# Designing a nanobody against YgiN

Our target is the quinol monooxygenase YgiN from Actinomycetes, or possibly one domain of it.

Target sequence: MTLCHPPLTGAEIAIIGQGVIDESRRADLMERLEVLRRIAADEPGTLAWQWYCDLKDPSVLCVYELYSDREALDLHREHVLHLLPGVGECFSTPIAPRRVRPMASRA

The site is mostly helical and mixes charged side chains with hydrophobic ones. Our binder is a 125-residue nanobody, whose three variable loops are called CDR1, CDR2 and CDR3.

Starting sequence: QVQLVESGGGVVQPGRSLRLSCAASGSISNIILMGWYRQAPGKQRELVASIVVDGSLTNYADSVKGRFTISRDNSKNTMYLQMNSLKPEDTAVYYCYALQRVRVGPDSFRIGSYWGQGTQVTVSS

Here is the predicted structure of the unmutated complex.
Amino acid sequence: MTLCHPPLTGAEIAIIGQGVIDESRRADLMERLEVLRRIAADEPGTLAWQWYCDLKDPSVLCVYELYSDREALDLHREHVLHLLPGVGECFSTPIAPRRVRPMASRA
Amino acid sequence: QVQLVESGGGVVQPGRSLRLSCAASGSISNIILMGWYRQAPGKQRELVASIVVDGSLTNYADSVKGRFTISRDNSKNTMYLQMNSLKPEDTAVYYCYALQRVRVGPDSFRIGSYWGQGTQVTVSS
Repeated sequence: MTLCHPPLTGAEIAIIGQGVIDESRRADLMERLEVLRRIAADEPGTLAWQWYCDLKDPSVLCVYELYSDREALDLHREHVLHLLPGVGECFSTPIAPRRVRPMASRA
Repeated sequence: QVQLVESGGGVVQPGRSLRLSCAASGSISNIILMGWYRQAPGKQRELVASIVVDGSLTNYADSVKGRFTISRDNSKNTMYLQMNSLKPEDTAVYYCYALQRVRVGPDSFRIGSYWGQGTQVTVSS
């Protein structure tokens, strides 16, 4: 079986989370998320940066981010920290992110 | 890469106003956003306000909402921070910040963070 991305090294950190969009702010949120996406696209240690709508409730936003290591995560946070308050104002239930790492990938 | 120079700091009494300026020079293309951070003695540097260059999106720390206004003059590549109703708690060194997409190869870019040297704002009686 061939996966869509390189095998994980075990040093990666992923961010997963979900929140509920304030629908009156959806257009504003989408514009703000596009700025964050453009930043992420030019960060070589940012391996994935995606957000999704829940299949049953389009007001539920799910996020997935993947970083090559802790330094990559810290750099991304440095780049976007000043944008986060505006993003947060677009949610009626704020995203509660979880920081996770790959399960042990070798014996 | 961009170079940033702040001006407009000073000593003022509580309740008065100041206007900070940040002039961007050097390689100024592809600036994504500009902003102001501040650092008081013994505290960590904190965001004050930011503005996305290609749009009207702004961000403010809760402590300054309604009192401070960030703006930008694209023709002069200058960002401003209008600080009204100043409080002693606003005393800090204020730093200009820019996030810039910088070319590092023929089809290769990176995101860079750039800082000014800072300007002192002191609010005291």

Residues are numbered sequentially along each chain, not by an antibody scheme. Every structure and outcome here is computed, with nothing measured in the lab. Each design is made from the best design so far and compared with it.

## 1. Ile111Gly

Does Ile111Gly, in CDR3, cost us anything in binding?

Prediction: Yes, a great deal of binding is lost. Ile111 rests against target Ile39, Asp42 and His79, and with glycine no reliable complex emerges. Removing the side chain probably leaves a gap and loosens the loop. We keep isoleucine.

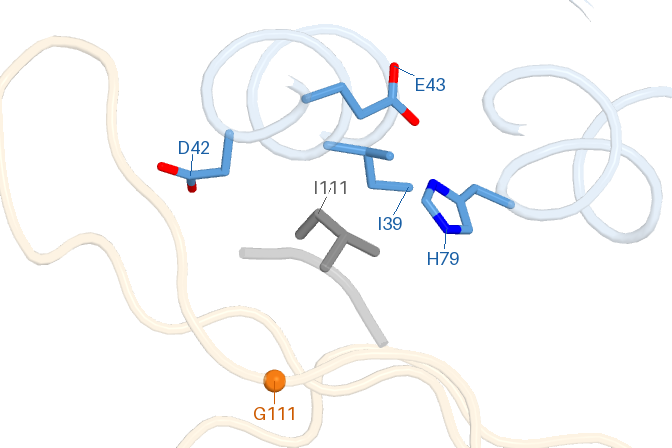
Ile111Gly laid onto the earlier pose, with the old side chain gray, the new residue orange, and target Ile39, Asp42, Glu43 and His79 blue. Here and below, any dashes link polar atoms that lie close in one sampled model; a bond that most other predictions lack is treated as absent in the text.

## 2. Ser113Pro

What would you expect from Ser113Pro, further along CDR3?

Prediction: Expect much weaker binding. Ser113 only grazes target His79, yet the proline design cannot be placed with confidence. With so little contact to lose, the likelier cause is proline's restriction of the backbone. Serine stays.

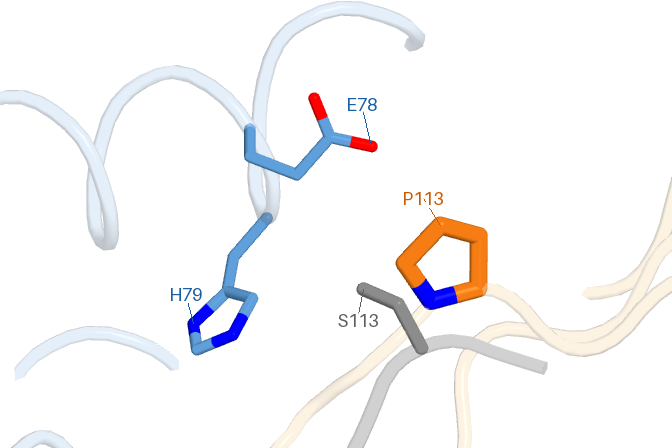
Ser113Pro beside target Glu78 and His79.

## 3. Gly55Ser and Phe109Trp

Are Gly55Ser in CDR2 and Phe109Trp in CDR3 likely to strengthen binding?

Prediction: Yes, likely. Gly55 has no consistent partner, whereas serine brushes target Glu31. Either ring at binder position 109 just reaches target Asp42, and binder Arg110 loses its packing against target Pro44. These contacts do not explain the gain, and we cannot credit either replacement alone. We carry both forward.

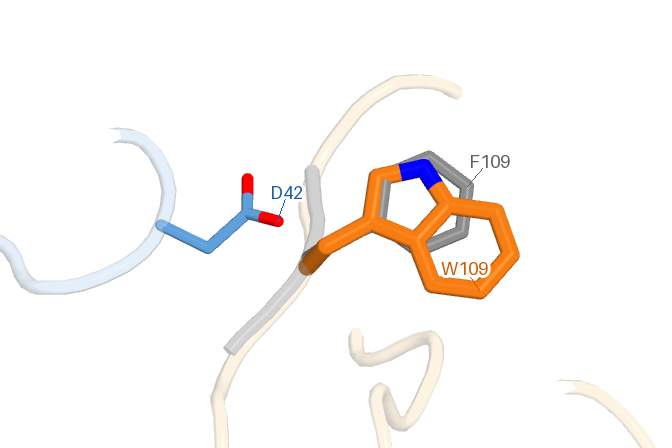
Phe109Trp beside target Asp42.

## 4. Ser113Arg

Does Ser113Arg, in CDR3, reduce binding to the target?

Prediction: No, it increases it. Serine only skims target Glu78 and His79, while arginine lies against both and forms a salt bridge with Glu78. Its length and positive charge seem well matched to an acid that serine can hardly reach. This becomes the best design so far.

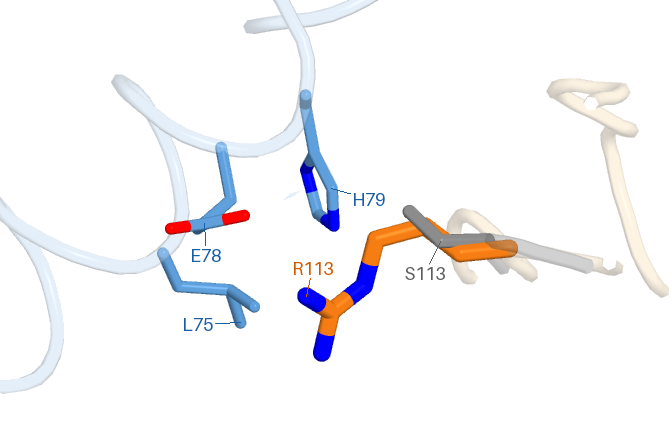
Ser113Arg with target Leu75, Glu78 and His79.

## 5. Tyr97Asn and Ile111Leu

Where would you sort the CDR3 pair Tyr97Asn and Ile111Leu: stronger binder, weaker binder, or no change?

Prediction: Weaker binder. Tyr97 presses against target His82, which asparagine scarcely reaches, while Leu111 keeps isoleucine's partners. Binder Tyr37 gains a hydrogen bond to His82, but Trp109, which packs against target Asp42 in the best design so far, loses that contact. Binder Arg113 trades its salt bridge with target Glu78 for a hydrogen bond to that residue's backbone. The missing ring is a plausible cause, though the replacements are not separated. We take neither.

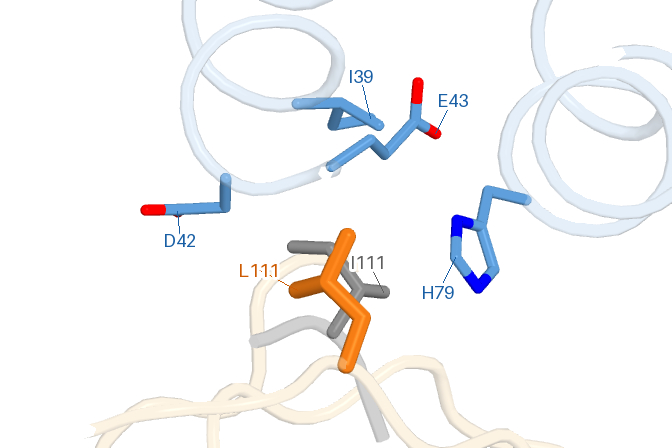
Ile111Leu with target Ile39, Asp42, Glu43 and His79.

## 6. Leu57Gln

Does Leu57Gln, in CDR2, cost us any binding?

Prediction: Yes, and the loss is large. Leucine lies along target Glu31 and Arg32. Glutamine still meets Arg32 and hydrogen-bonds to target Asp28 and Glu31, but binder Tyr37, Val52 and Trp109 all lose packing. New hydrogen bonds must compete with water, so they may not repay the lost nonpolar contact. We keep leucine.

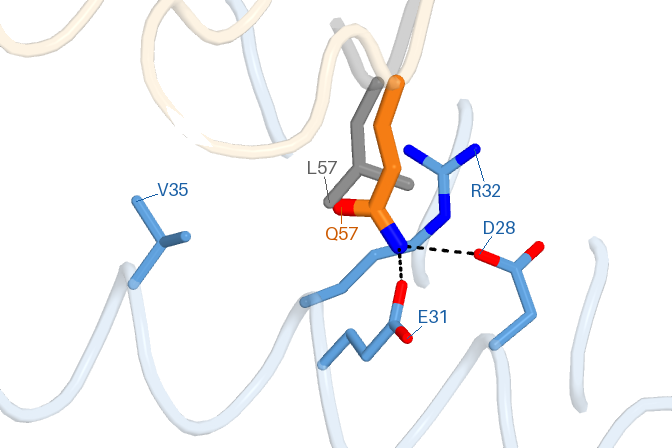
Leu57Gln among target Asp28, Glu31, Arg32 and Val35.

## 7. Trp109Arg and Arg113Leu

What would you expect if we applied Trp109Arg and Arg113Leu to CDR3?

Prediction: Expect weaker binding. Arg109 makes only glancing contact with target Asp42, where tryptophan packs. Leu113 still touches target Glu78 but gives up the salt bridge and the contact with target His79. A positive charge apparently needs the right placement to help, although either replacement could be responsible. Both are dropped.

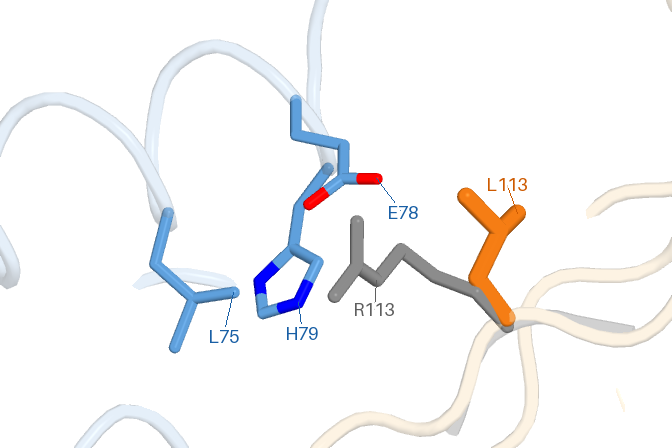
Arg113Leu with target Leu75, Glu78 and His79.

## 8. Leu33Ile

Is Leu33Ile, in CDR1, likely to strengthen binding?

Prediction: No, it probably weakens it. Leucine contacts target His82 and Leu83, while isoleucine keeps only Leu83. The two side chains are equal in size, so branching closer to the backbone seems to suit this spot less well. Leucine stays.

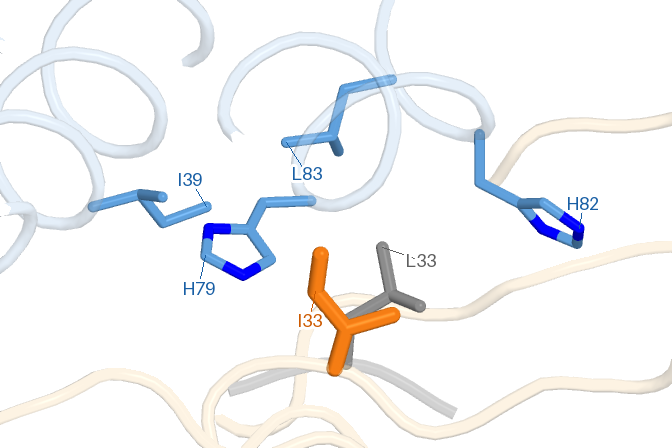
Leu33Ile with target Ile39, His79, His82 and Leu83.

## 9. Gly35Tyr and Leu99Phe

Do Gly35Tyr in CDR1 and Leu99Phe in CDR3 reduce binding?

Prediction: Yes, they reduce it sharply. Binder Gly35 has no lasting target contact, and Leu99 sits against target Ile39 and His79. With the two rings added, no dependable binding arrangement appears. Crowding, within the nanobody or at the interface, is a reasonable guess. We discard the pair.

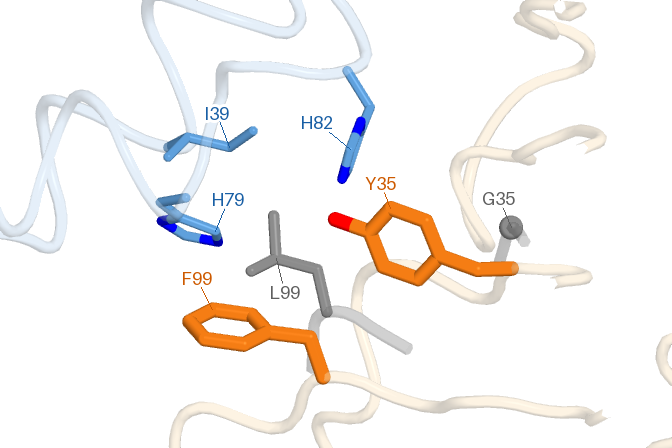
Leu99Phe and Gly35Tyr with target Ile39, His79 and His82.

## 10. Ile32Pro and Arg101Trp

Which bin takes Ile32Pro in CDR1 with Arg101Trp in CDR3: stronger, weaker, or no change?

Prediction: A much weaker binder. Binder Ile32 leans on target Ile39, and Arg101 both packs and forms a salt bridge with target Asp42. After the change, the binder's position is uncertain. A constrained CDR1, a lost charge pair or both could explain it. Neither replacement is kept.

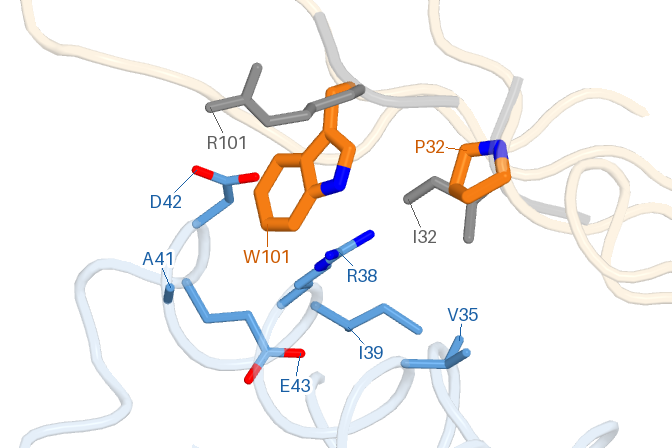
Arg101Trp and Ile32Pro laid onto the earlier pose, near target Val35, Arg38, Ile39 and Asp42.

## 11. Ile111Ser

Do we give up any binding with Ile111Ser in CDR3?

Prediction: Yes, a great deal. Of isoleucine's target partners, Ile39, Asp42 and His79, serine retains only a faint touch on Asp42. The binder shifts: its Leu33 and Leu47 leave target His82, and its Ser50 moves a hydrogen bond from the backbone of His82 to that of target Leu83. Together with the glycine result, this suggests that position 111 needs hydrophobic bulk. Isoleucine stays.

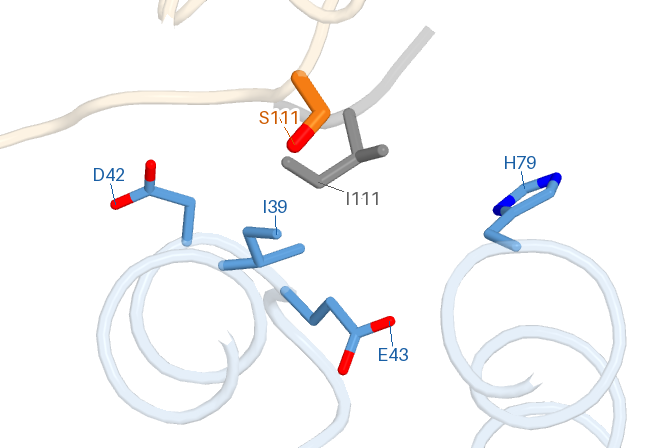
Ile111Ser with target Ile39, Asp42, Glu43 and His79.

## 12. Ser50Leu

What would you expect Ser50Leu, in CDR2, to do?

Prediction: Expect weaker binding. Serine nestles against target His82 and hydrogen-bonds to its backbone. Leucine contacts target His82 and Leu83 but cannot make that bond. Binder Leu33 and Asn59 lose packing in the same area, although Tyr37 and Ser55 gain hydrogen bonds. A small polar side chain probably fits this busy spot better, and we keep it.

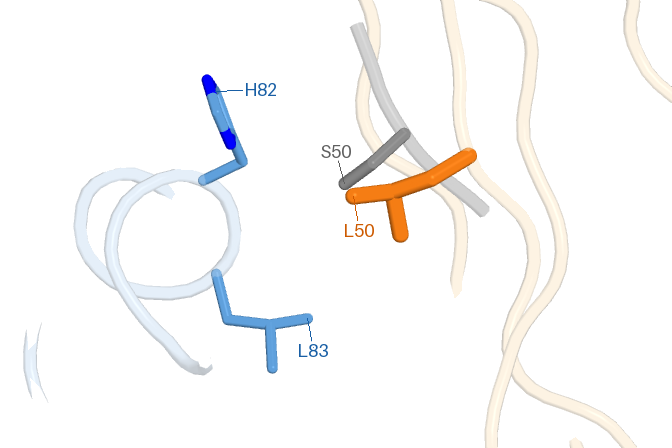
Ser50Leu beside target His82 and Leu83.

## 13. Arg101Lys

Is Arg101Lys, in CDR3, likely to strengthen binding?

Prediction: No, it probably weakens it. Lysine preserves both the packing and the salt bridge with target Asp42, so the local contacts do not explain the result. Binder Tyr37, Ser50 and Trp109 lose packing, hinting that arginine's broader tip supports a better overall fit. We keep arginine.

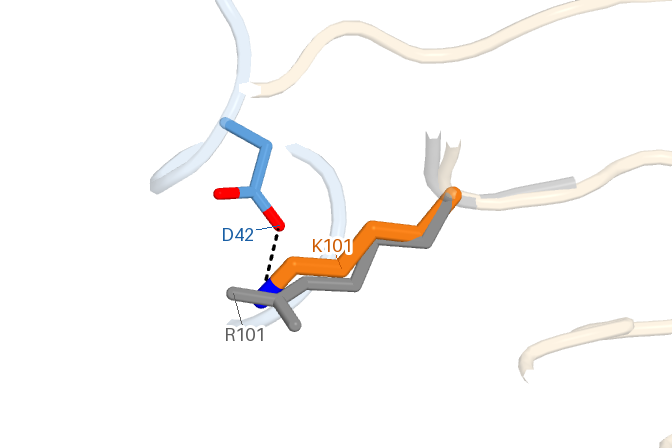
Arg101Lys beside target Asp42.

## 14. Asn59Leu and Trp109Arg

Do Asn59Leu in CDR2 and Trp109Arg in CDR3 reduce binding?

Prediction: Yes, greatly, and no convincing complex is modelled. Asn59 hydrogen-bonds to target Arg32 and to the backbone of target His82 and Gly86, which leucine's side chain cannot do. That is a tempting explanation, but the tryptophan against target Asp42 is removed too. We leave both replacements behind.

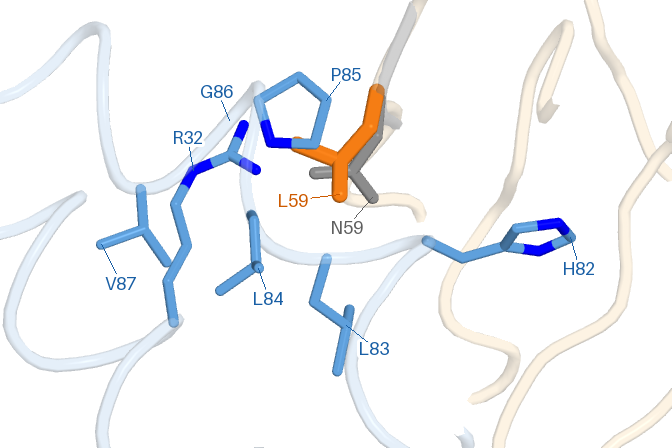
Asn59Leu laid onto the earlier pose, near target Arg32, His82, Leu83 and Gly86.

## 15. Trp109Phe

How would you sort Trp109Phe, in CDR3: stronger binder, weaker binder, or no change?

Prediction: Essentially no change. Phenylalanine meets target Asp42 more lightly than tryptophan does. At target His82, binder Tyr37 gains a hydrogen bond while Ser50 and Asn59 lose packing. Because this undoes half of design 3, Ser55 may account for that earlier gain, though Arg113 has since changed the setting. The best design so far keeps tryptophan.

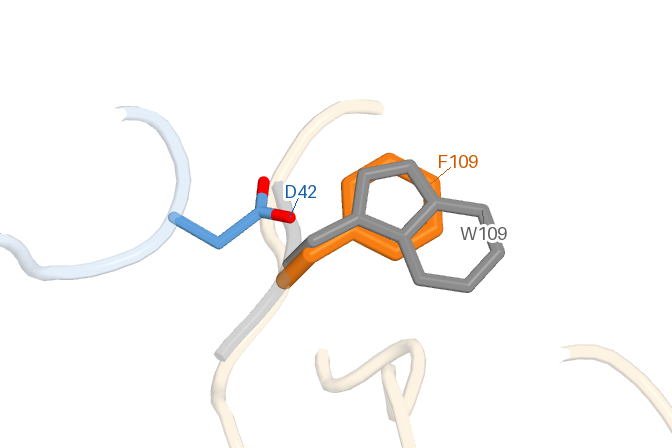
Trp109Phe beside target Asp42.

## 16. Ile32Trp and Val52Phe

Do Ile32Trp in CDR1 and Val52Phe in CDR2 cost us anything?

Prediction: Yes, much of the binding is lost. Binder Ile32 and Val52 meet target Ile39 and Val35, respectively, one helical turn apart. With both enlarged, the nanobody finds no trustworthy placement. This hydrophobic patch may lack room for one or both rings. We keep the smaller residues.

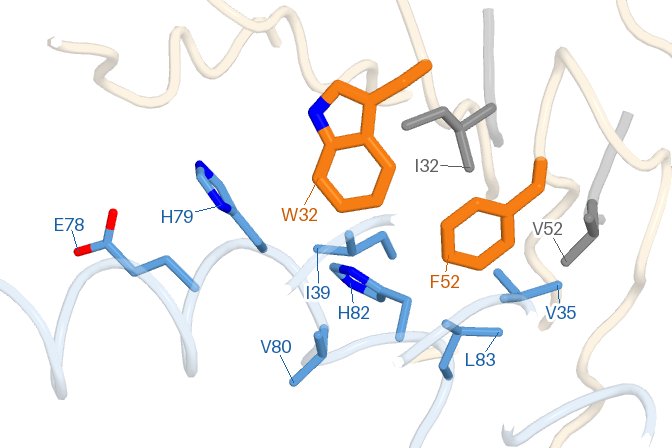
Val52Phe and Ile32Trp near target Val35, Ile39, His79, His82 and Leu83.

## 17. Val52Thr

What would you expect from Val52Thr, in CDR2?

Prediction: Expect much weaker binding. Valine sits on target Val35, whereas threonine meets target Leu83 in a shifted complex. Binder Ile32 moves from target Ile39 to Leu75, and binder Leu57 leaves target Glu31 and Arg32 for Ile39. Threonine has nearly valine's shape, so its hydroxyl is probably unwelcome on this nonpolar surface. Valine stays.

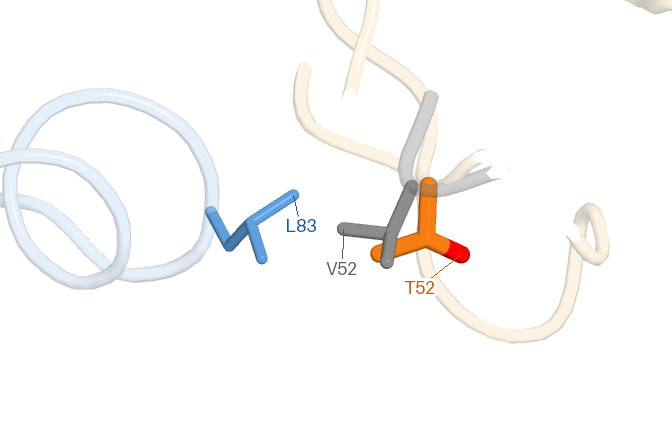
Val52Thr beside target Leu83, with the old binder laid onto the new pose.

## 18. Gly35Ser and Thr58Tyr

Are Gly35Ser in CDR1 and Thr58Tyr in CDR2 likely to strengthen binding?

Prediction: No, they probably weaken it. Binder position 35 still has no regular partner, and position 58 keeps its backbone hydrogen bond to target Arg32. However, binder Ser50 loses its bond to the backbone of target His82, and Asn59 loses its bond to Arg32 and its packing on His82. The effect looks indirect and could come from either replacement. We take neither.

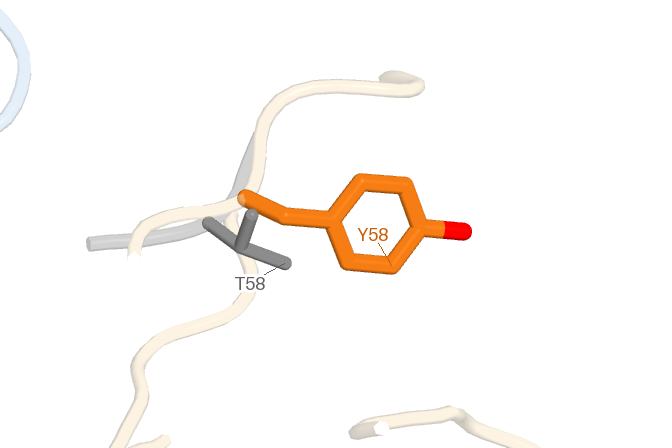
Thr58Tyr, with no target residue close enough to be drawn.

## 19. Tyr97Ser

Does Tyr97Ser, in CDR3, reduce binding to the target?

Prediction: Yes, it reduces it greatly. Tyrosine lies against target His82, while serine makes no sustained contact. Binder Arg113 also loses its packing on target His79, despite new hydrogen bonds from both Arg113 and Tyr37. This single replacement supports the suspicion from design 5 that the ring at position 97 matters. We keep tyrosine.

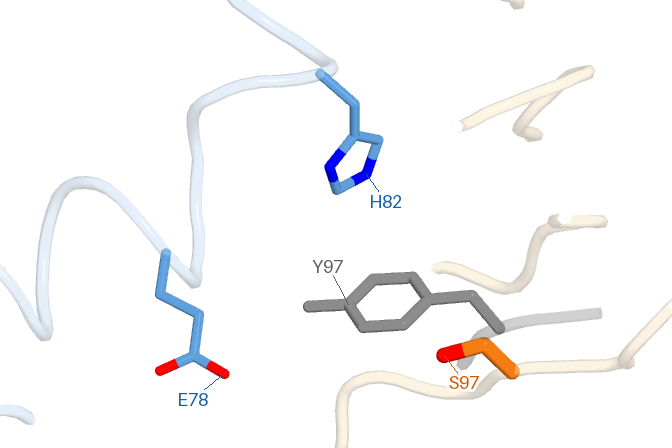
Tyr97Ser with target Glu78 and His82.

## What does this target want from a binder?

The best design overall is design 4, carrying Gly55Ser, Phe109Trp and Ser113Arg. It is predicted to bind far better than the start, with moderate confidence in the modelled interface.

Final sequence: QVQLVESGGGVVQPGRSLRLSCAASGSISNIILMGWYRQAPGKQRELVASIVVDSSLTNYADSVKGRFTISRDNSKNTMYLQMNSLKPEDTAVYYCYALQRVRVGPDSWRIGRYWGQGTQVTVSS

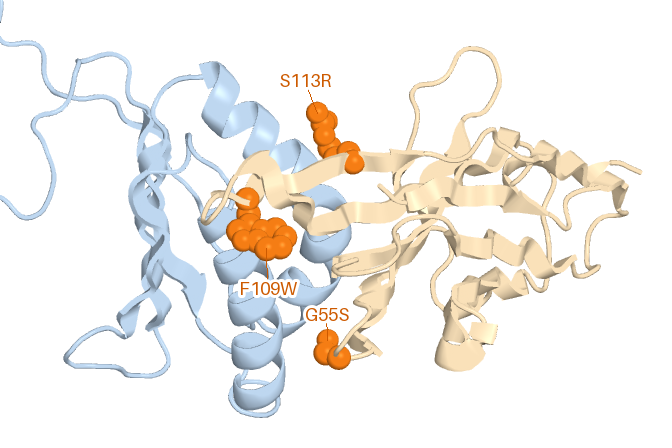
The final complex, with the target pale blue, the binder pale orange, and the side chains from Gly55Ser, Phe109Trp and Ser113Arg as orange spheres.

The predictions favor a binder that closely surrounds target His82. That means an aromatic ring at Tyr97 and leucine's shape at position 33, accompanied by framework Tyr37 and Leu47. Beside them, the compact polar side chains of binder Ser50 and Asn59 hydrogen-bond to the target backbone.

Along the target helix bearing Glu31, Val35 and Ile39, they favor medium-sized aliphatic side chains. Single replacements support this for binder Val52, Leu57 and Ile111, while the evidence for Ile32 and Leu99 comes only from pairs. For target Asp42 and Glu78, they favor arginines at binder positions 101 and 113, respectively. Binder position 109 accepts either phenylalanine or tryptophan.

The predictions argue against shrinking binder Tyr97 or Ile111, making Val52 or Leu57 polar, putting leucine at position 50, or putting proline at position 113. Adding pairs of bulky rings also fares poorly. Even conservative replacements such as Leu33Ile and Arg101Lys lower predicted binding, so this site appears to ask for the right shape as well as the right chemistry.